User: The target is a PBP domain-containing protein: MKTIITLLALSLMAPLAAQETDIALIVNKAIAVEKISAQDVRDIFTAKKRSWDDSTAVKIVIQSKNLPSFFEKFLGMSDSSFKKLWLKLTLEGKAKAPTDLTSDTEVLKYVAENSGAIGYVKAAALTDAVKRVSVTE
The starting design is an 80-residue minibinder: DEREERRRRRRMRRRIAKEELDQQIDIIQPKYQMFRRRLKKSKKHHNHHKSKKLKRIIKQLEKQLRKLLQRYEEIDNADD

Predicted complex (target, then binder):
Amino acid sequence: MKTIITLLALSLMAPLAAQETDIALIVNKAIAVEKISAQDVRDIFTAKKRSWDDSTAVKIVIQSKNLPSFFEKFLGMSDSSFKKLWLKLTLEGKAKAPTDLTSDTEVLKYVAENSGAIGYVKAAALTDAVKRVSVTE
Amino acid sequence: DEREERRRRRRMRRRIAKEELDQQIDIIQPKYQMFRRRLKKSKKHHNHHKSKKLKRIIKQLEKQLRKLLQRYEEIDNADD
């Protein structure tokens, strides 16, 4: 009886840990966007959409080492496919490689300080310095 | 059944080829990025001879990476 209760307590903690890996898409507060279509997210992160509606240049920041799951979850791309796409774009001279940072704190600072910036962080790391956008299908 | 077996072997060969290309890119791409950083630093310090040497190395690495990417894409298009 007591052993069963202990196992149930451990199983209740597992869902909470999984929720702490939720990823939030964020933009600089000056960008007049609240919702972004899933296709627009893909177009932005693959350099197909290079400007916001007000003509401000899109500035992409990624966390390829800290949050590698972003690519599959939001872009439908493997880490390898994303890297090869950007390698091709830079070799062809078509785009400058995204800024790649190693922590949520660095990304939050970058997005807050750079107009036109878009990036992502763990949802638990969100601050008032940036604006979260929701992804629509 | 023989037709299905030939399709399986063809898919497997293409997957292996793509994995080999990914491995080669993974070796070369960090070297390319390192030399790009060195070139940027060399230009900041106005080291003309070092910048010229680095540009040649970078150009060779770019040629290799373009060939690898082209081969990868050719295999991907055949899968369609």
């Amino acid at each position: 009886m007591k052993t069963i209760i202990t196992l149930l307590a451990l199983s209740l903690m597992a869902p909470l840990a999984a929720q702490e890996t939720d990823i939030a898409l964020i933009v600089n507060k000056a960008i007049a966007v609240e919702k972004i279509s899933a296709q627009d997210v893909r177009d932005i992160f693959t350099a197909k959409k290079r400007s916001w509606d007000d003509s401000t240049a899109v500035k992409i920041v990624i966390q390829s080492k800290n949050l590698p799951s972003f690519f599959e979850k939001f872009l439908g791309m493997s880490d390898s496919s994303f890297k090869k796409l950007w390698l091709k774009l830079t070799l062809e001279g078509k785009a400058k490689a995204p800024t790649d940072l190693t922590s949520d704190t660095e990304v939050l600072k970058y997005v807050a300080e750079n107009s036109g910036a878009i990036g992502y962080v763990k949802a638990a790391a969100l601050t008032d310095a940036v604006k979260r956008v929701s992804v629509t299908e | 059944d023989e037709r299905e077996e030939r399709r399986r072997r063809r898919r497997m060969r293409r997957r292996i080829a793509k994995e080999e290309l990914d491995q080669q890119i993974d070796i070369i791409q960090p070297k390319y990025q390192m030399f790009r950083r060195r070139l940027k630093k060399s230009k900041k310090h106005h080291n003309h001879h070092k910048s010229k040497k680095l540009k040649r190395i970078i150009k060779q690495l770019e040629k290799q990476l373009r060939k690898l990417l082209q081969r990868y894409e050719e295999i991907d298009n055949a899968d369609d």
Where do they meet?

Model: Two binder helices lie against a helical stretch of the target, where hydrophobic L87 and L91 sit beside S80, K84 and K88. From binder helix 1, D22 hydrogen-bonds to S80 and pairs with K84, Q29 touches L87, and Y32 touches both leucines. From helix 2, E62 and R66 flank L91, L65 meets L87, L69 lies among K84, L87 and K88, Y72 rests on K84, and E73 pairs with K88. These structures, and every verdict on binding, are computed rather than measured.

User: Each trial alters the parent sequence, the best binder so far. What about Q to P at position 29, E to D at 62 and R to P at 66?

Model: Predicted affinity is far lower, with no reliable pose. All three original residues touch the target's leucines, and a proline in each helix probably distorts that face.

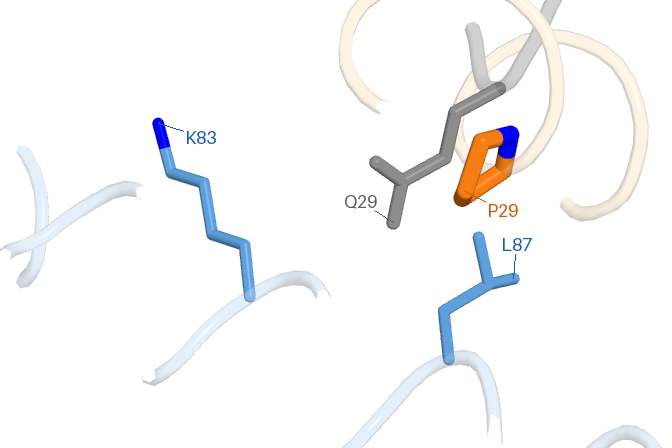
Q to P at position 29, overlaid on the earlier pose near target K83 and L87, with the old side chain gray, the new orange and target residues blue. Each close-up shows one of several predicted models, with close polar atoms joined by dashes; some don't hold up in repeat predictions, and the text doesn't count them.

User: L to F at position 69 and E to S at 73?

Model: This ranks worse. F69 additionally reaches target L91, but S73 cannot form the salt bridge to K88. Binder D22 and Y72 lose their contacts with S80 and K84 respectively, although D26 now pairs with K84.

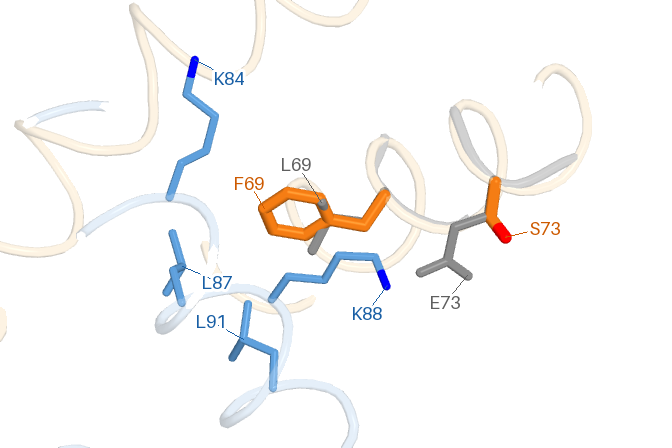
L to F at position 69 and E to S at 73, near target K84, L87, K88 and L91.

User: E to R at position 62 and E to K at 73?

Model: It is a poorer predicted binder. R62 still touches target L91, but K73 puts a positive charge beside K88, presumably turning attraction into repulsion.

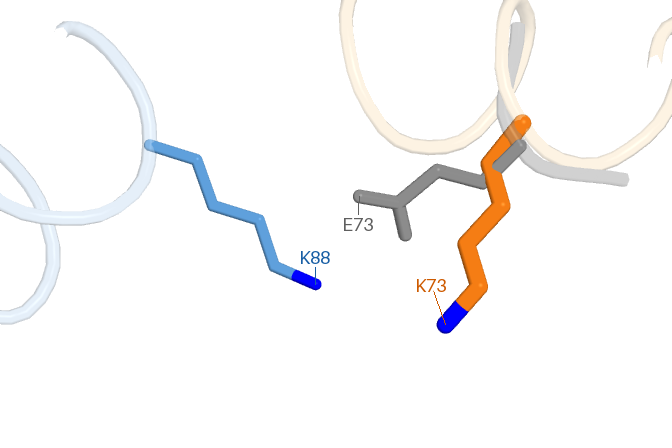
E to K at position 73, beside target K88.

User: E to Y at position 62 and L to W at 69?

Model: By the model, binding is much less likely. No dependable pose emerges, so crowding by the two rings is only a guess.

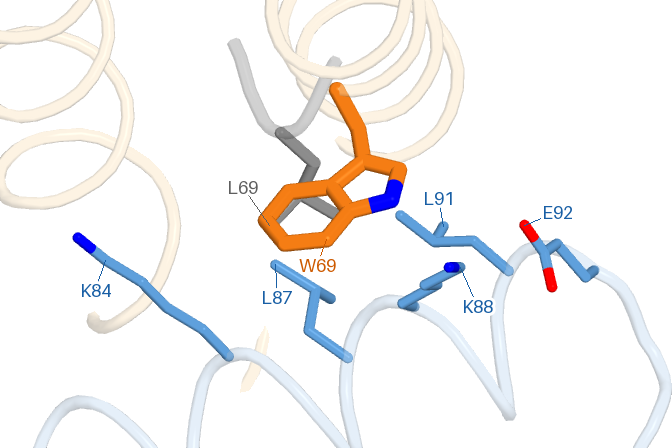
L to W at position 69, near target K84, L87, K88 and L91.

User: L to R at position 65 and E to Q at 73?

Model: This trial ranks far worse, and its placement is uncertain. It plausibly suffers from bringing a charge to target L87 while removing K88's acidic partner.

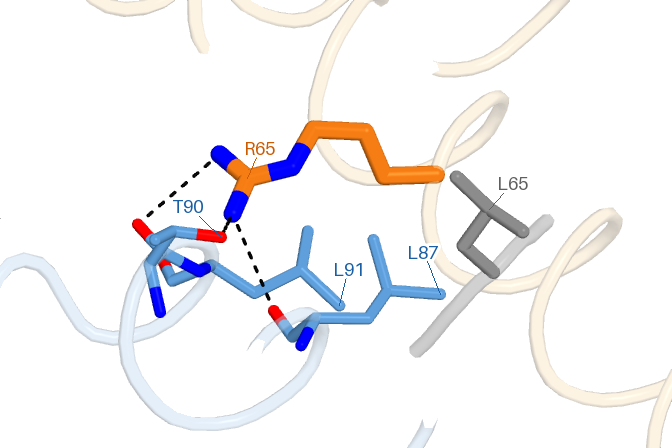
L to R at position 65, near target L87, T90 and L91.

User: Q to N at position 29, L to Q at 65 and R to L at 66?

Model: Predicted affinity is about unchanged, so the parent sequence stays. Q65 spans target L87 and L91, while N29 and L66 only graze them. Binder D22 and I25 add packing, perhaps offsetting lost salt bridges to K84 and K88.

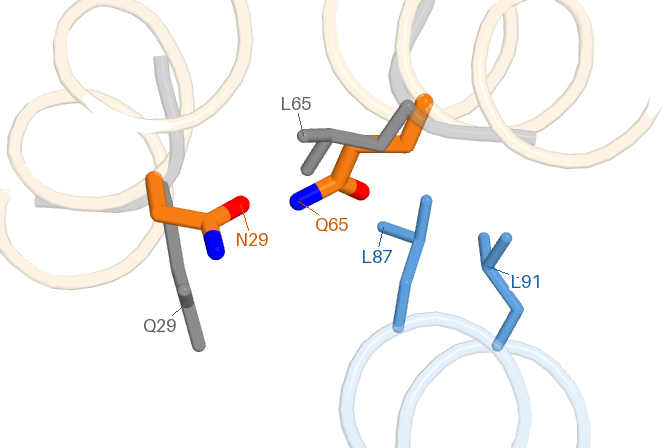
L to Q at position 65 and Q to N at 29, near target L87 and L91.

User: L to F at position 65, L to I at 69 and Y to W at 72?

Model: The result is a much poorer predicted binder. F65 adds target L91 and W72 stays on K84, but I69 loses K84. These modest differences hardly explain so large a drop.

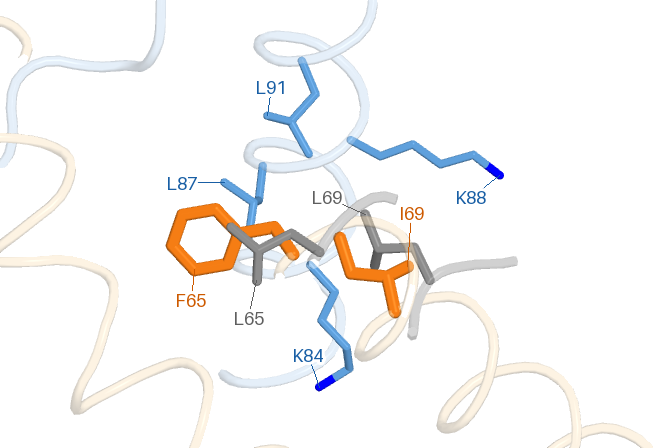
L to I at position 69 and L to F at 65, near target K84, L87, K88 and L91.

User: D to W at position 22, Y to L at 32 and Y to E at 72?

Model: Predicted affinity is lower. W22 lies against target K83 and K84 without aspartate's polar bonds, and L32 loses both leucines. New salt bridges from binder E72 and D76 to K84 apparently do not compensate.

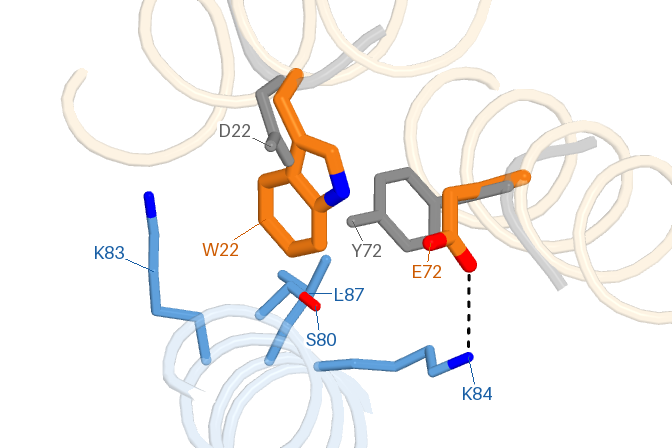
D to W at position 22 and Y to E at 72, near target S80, K83, K84 and L87.

User: Q to E at position 33 and L to Q at 65?

Model: This ranks better and becomes the parent sequence. Position 33, previously without steady contact, reaches target A97 in a loop. Q65, longer than leucine and polar only at its tip, covers L91 as well as L87. The pose shifts: binder D22 settles against S80 and K83, I25 meets K83, and the D22 and E73 salt bridges disappear. Neither replacement can be credited alone.

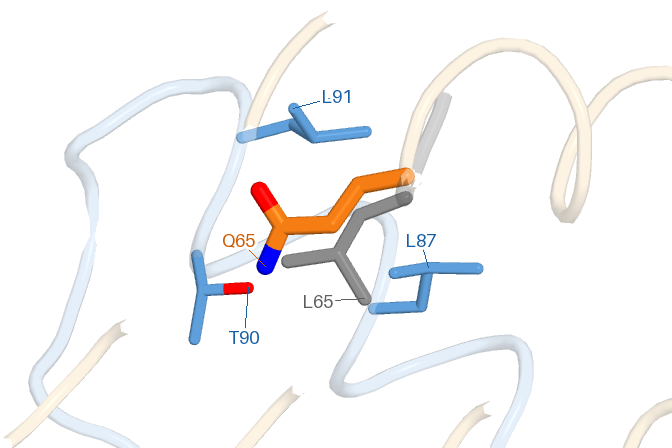
L to Q at position 65, near target L87, T90 and L91.

User: From that parent sequence, R to L at position 66 and L to I at 69?

Model: Predicted affinity is far lower. L66 adds target K88, while I69 loses K84. The pose moves, restoring those two salt bridges but giving up the new packing on S80 and K83.

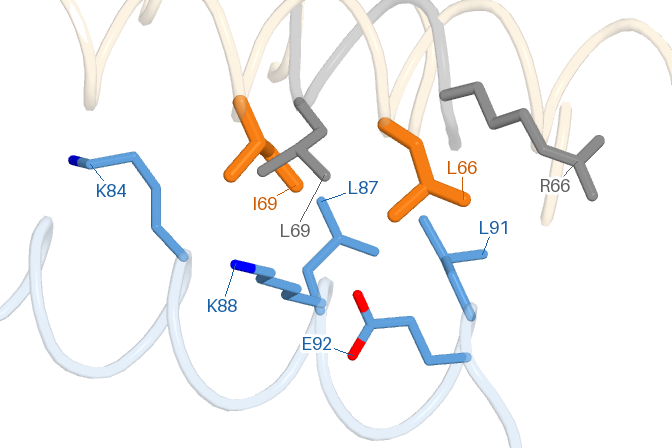
L to I at position 69 and R to L at 66, near target K84, L87, K88 and L91.

User: E to M at position 33 and L to I at 69?

Model: That ranks far worse. M33 leaves target A97 and I69 leaves K84. Isoleucine branches closer to the backbone than leucine, which may spoil its fit.

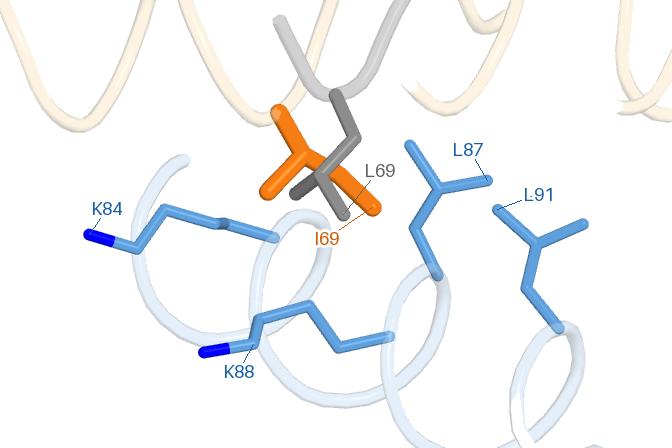
L to I at position 69, near target K84, L87, K88 and L91.

User: R to S at position 36 and R to I at 66?

Model: The model finds this less likely to bind. Position 36 has no lasting contact either way, and I66 keeps target L91 while adding E92. However, the pose shifts and binder D22 loses S80 and K83, a possible cause.

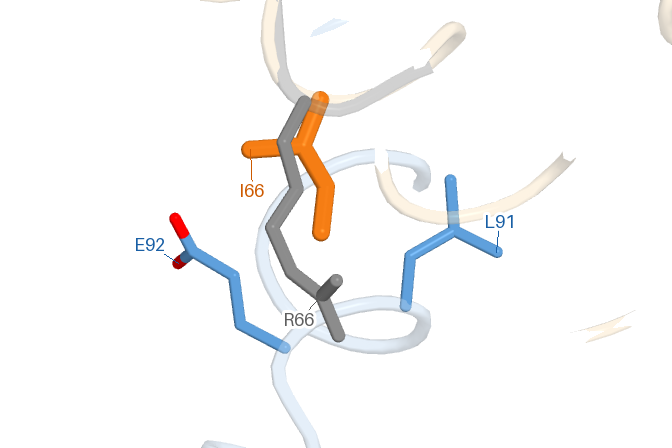
R to I at position 66, near target L91 and E92.

User: S to A at position 42 and L to I at 69?

Model: It is a poorer predicted binder. I69 again misses target K84. Since position 42 stays off the interface, this is the clearest suggestion that leucine's shape matters at 69.

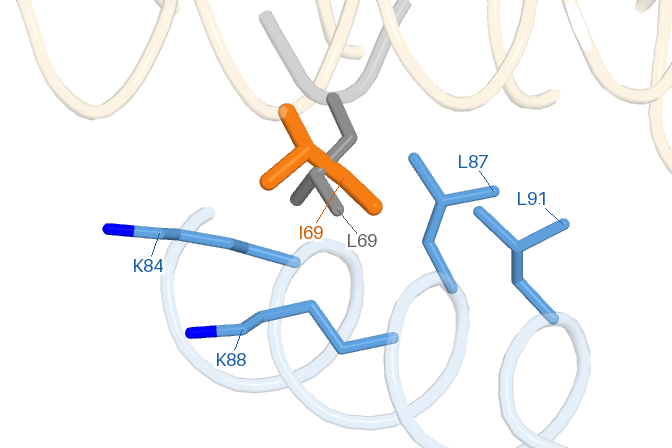
L to I at position 69, with target K84, L87, K88 and L91.

User: E to D at position 62, R to V at 66 and L to E at 68?

Model: Modelled binding is far less likely, with no trustworthy pose to explain why. Both side chains flanking target L91 shorten, and binder L68, which grazes L87, becomes charged; either could hurt.

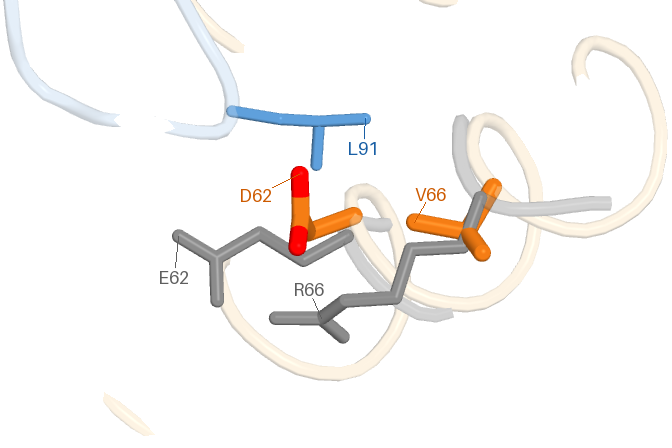
E to D at position 62 and R to V at 66, overlaid on the earlier pose beside target L91.

User: K to I at position 18 and D to E at 76?

Model: It ranks about level and is not kept. Position 18 still skims target S80, and E76 preserves the parent sequence's salt bridge to K84 while adding packing, so either acid seems to serve.

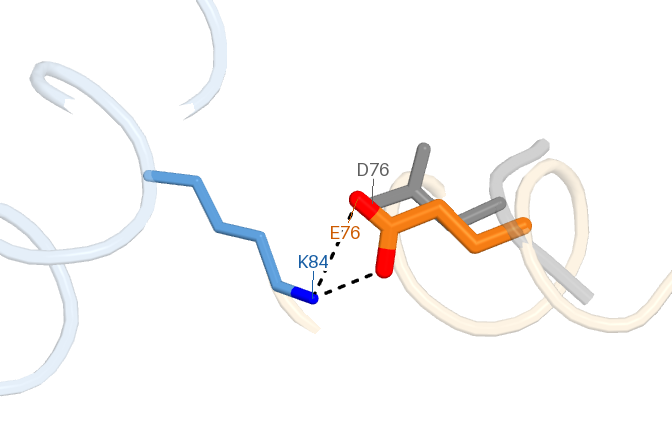
D to E at position 76, beside target K84.

User: K to I at position 18, Q to M at 65 and L to I at 69?

Model: Predicted affinity is lower. I18 still skims target S80, M65 adds T90, and binder Q29 hydrogen-bonds to the backbone of target W86. I69's loss of K84 may outweigh those gains.

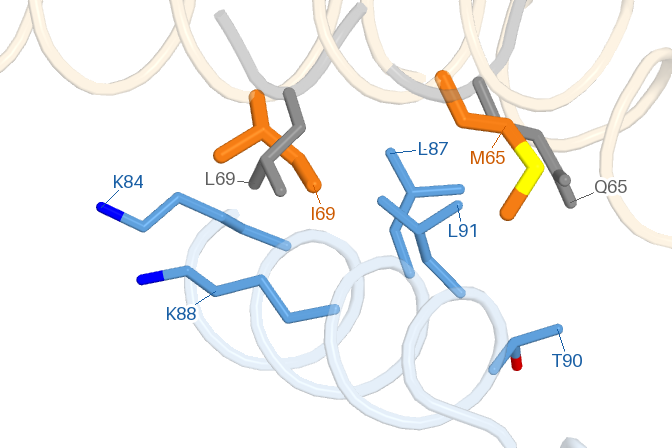
L to I at position 69 and Q to M at 65, near target K84, L87, K88, T90 and L91.

User: E to R at position 33, R to K at 66 and D to N at 76?

Model: This is a far poorer predicted binder, without a credible pose. Removing K84's partner at 76 and reversing the charge at 33 probably suits this lysine-rich site badly.

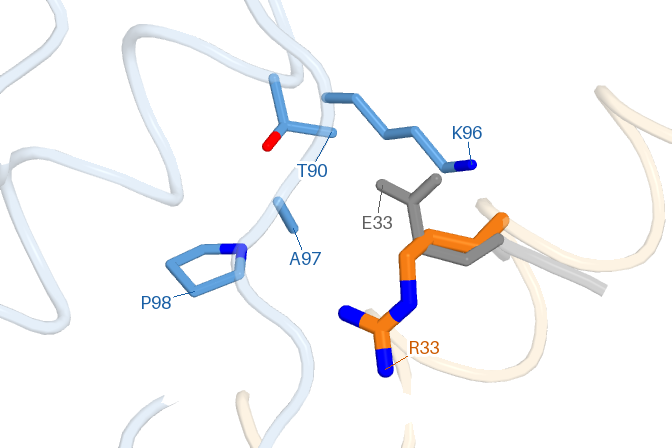
E to R at position 33, near target T90, K96, A97 and P98.

User: R to A at position 8, E to P at 20 and Y to W at 32?

Model: Predicted affinity is higher, making this the parent sequence. W32 rests against target T90, which Y32 only brushes, while binder L69 loses L87. The larger ring is a plausible cause, but positions 8 and 20, though without steady contacts, could contribute by altering helix 1.

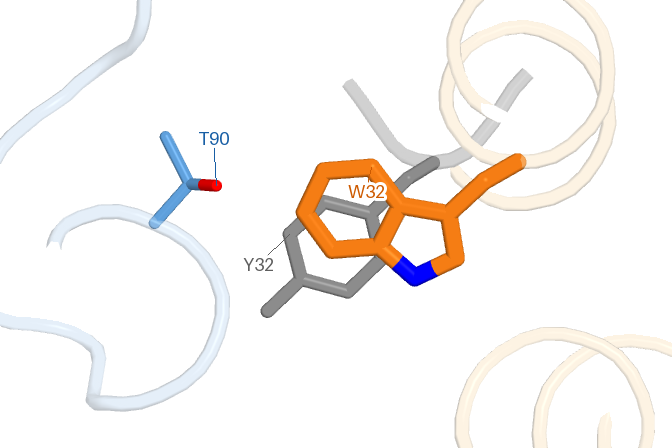
Y to W at position 32, beside target T90.

User: E to K at position 62, L to I at 69 and D to E at 76?

Model: It ranks far worse, and no reliable contacts can be read. Earlier trials cast suspicion on I69 more than E76, and K62 adds positive charge near an already positive site.

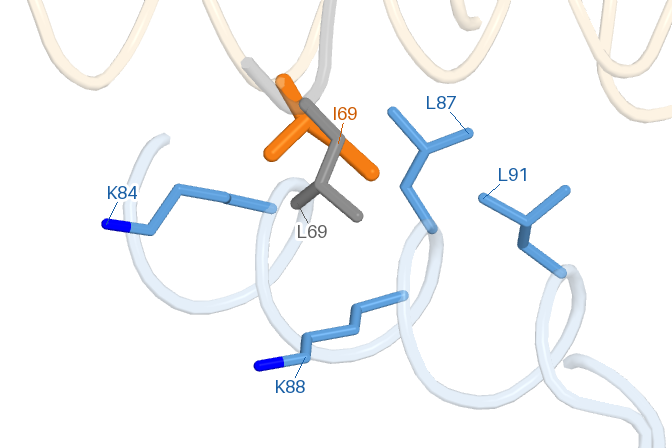
L to I at position 69, among target K84, L87, K88 and L91.

User: Which design is best overall?

Model: The one carrying A8, P20, W32, E33 and Q65, which ranks far better than the start and has a confidently predicted interface: DEREERRARRRMRRRIAKEPLDQQIDIIQPKWEMFRRRLKKSKKHHNHHKSKKLKRIIKQLEKQQRKLLQRYEEIDNADD

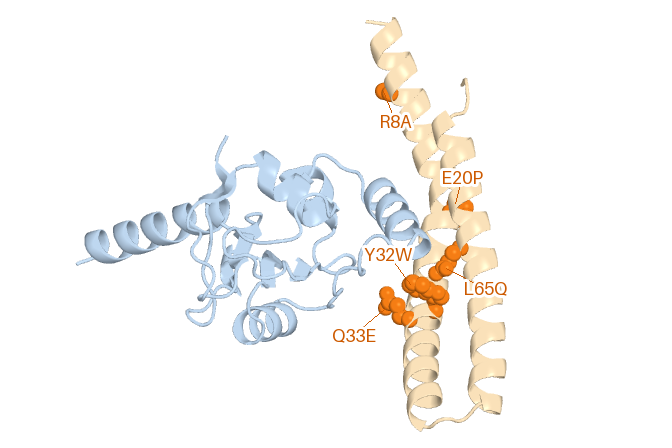
The whole complex, target pale blue and binder pale orange, with side chains that differ from the start as orange spheres.

User: What does this target want from a binder?

Model: The predictions favor packing around target L87, T90 and L91, with acids facing the nearby lysines. On binder helix 1, that means D22 hydrogen-bonding to S80, hydrophobic I25 against K83 and L87, D26 pairing with K83, and a large aromatic at 32 on T90. On helix 2, they favor long E62 and R66 side chains around L91, Q65 across both leucines, leucine at 69 against K84 and K88, and Y72 plus an acid at 76 on K84.

They disfavor isoleucine or aromatics at 69, positive charges at 33, 62, 65 or 73, and prolines at contact positions 29 and 66. Because the replacements come in groups, each single-position preference remains an inference.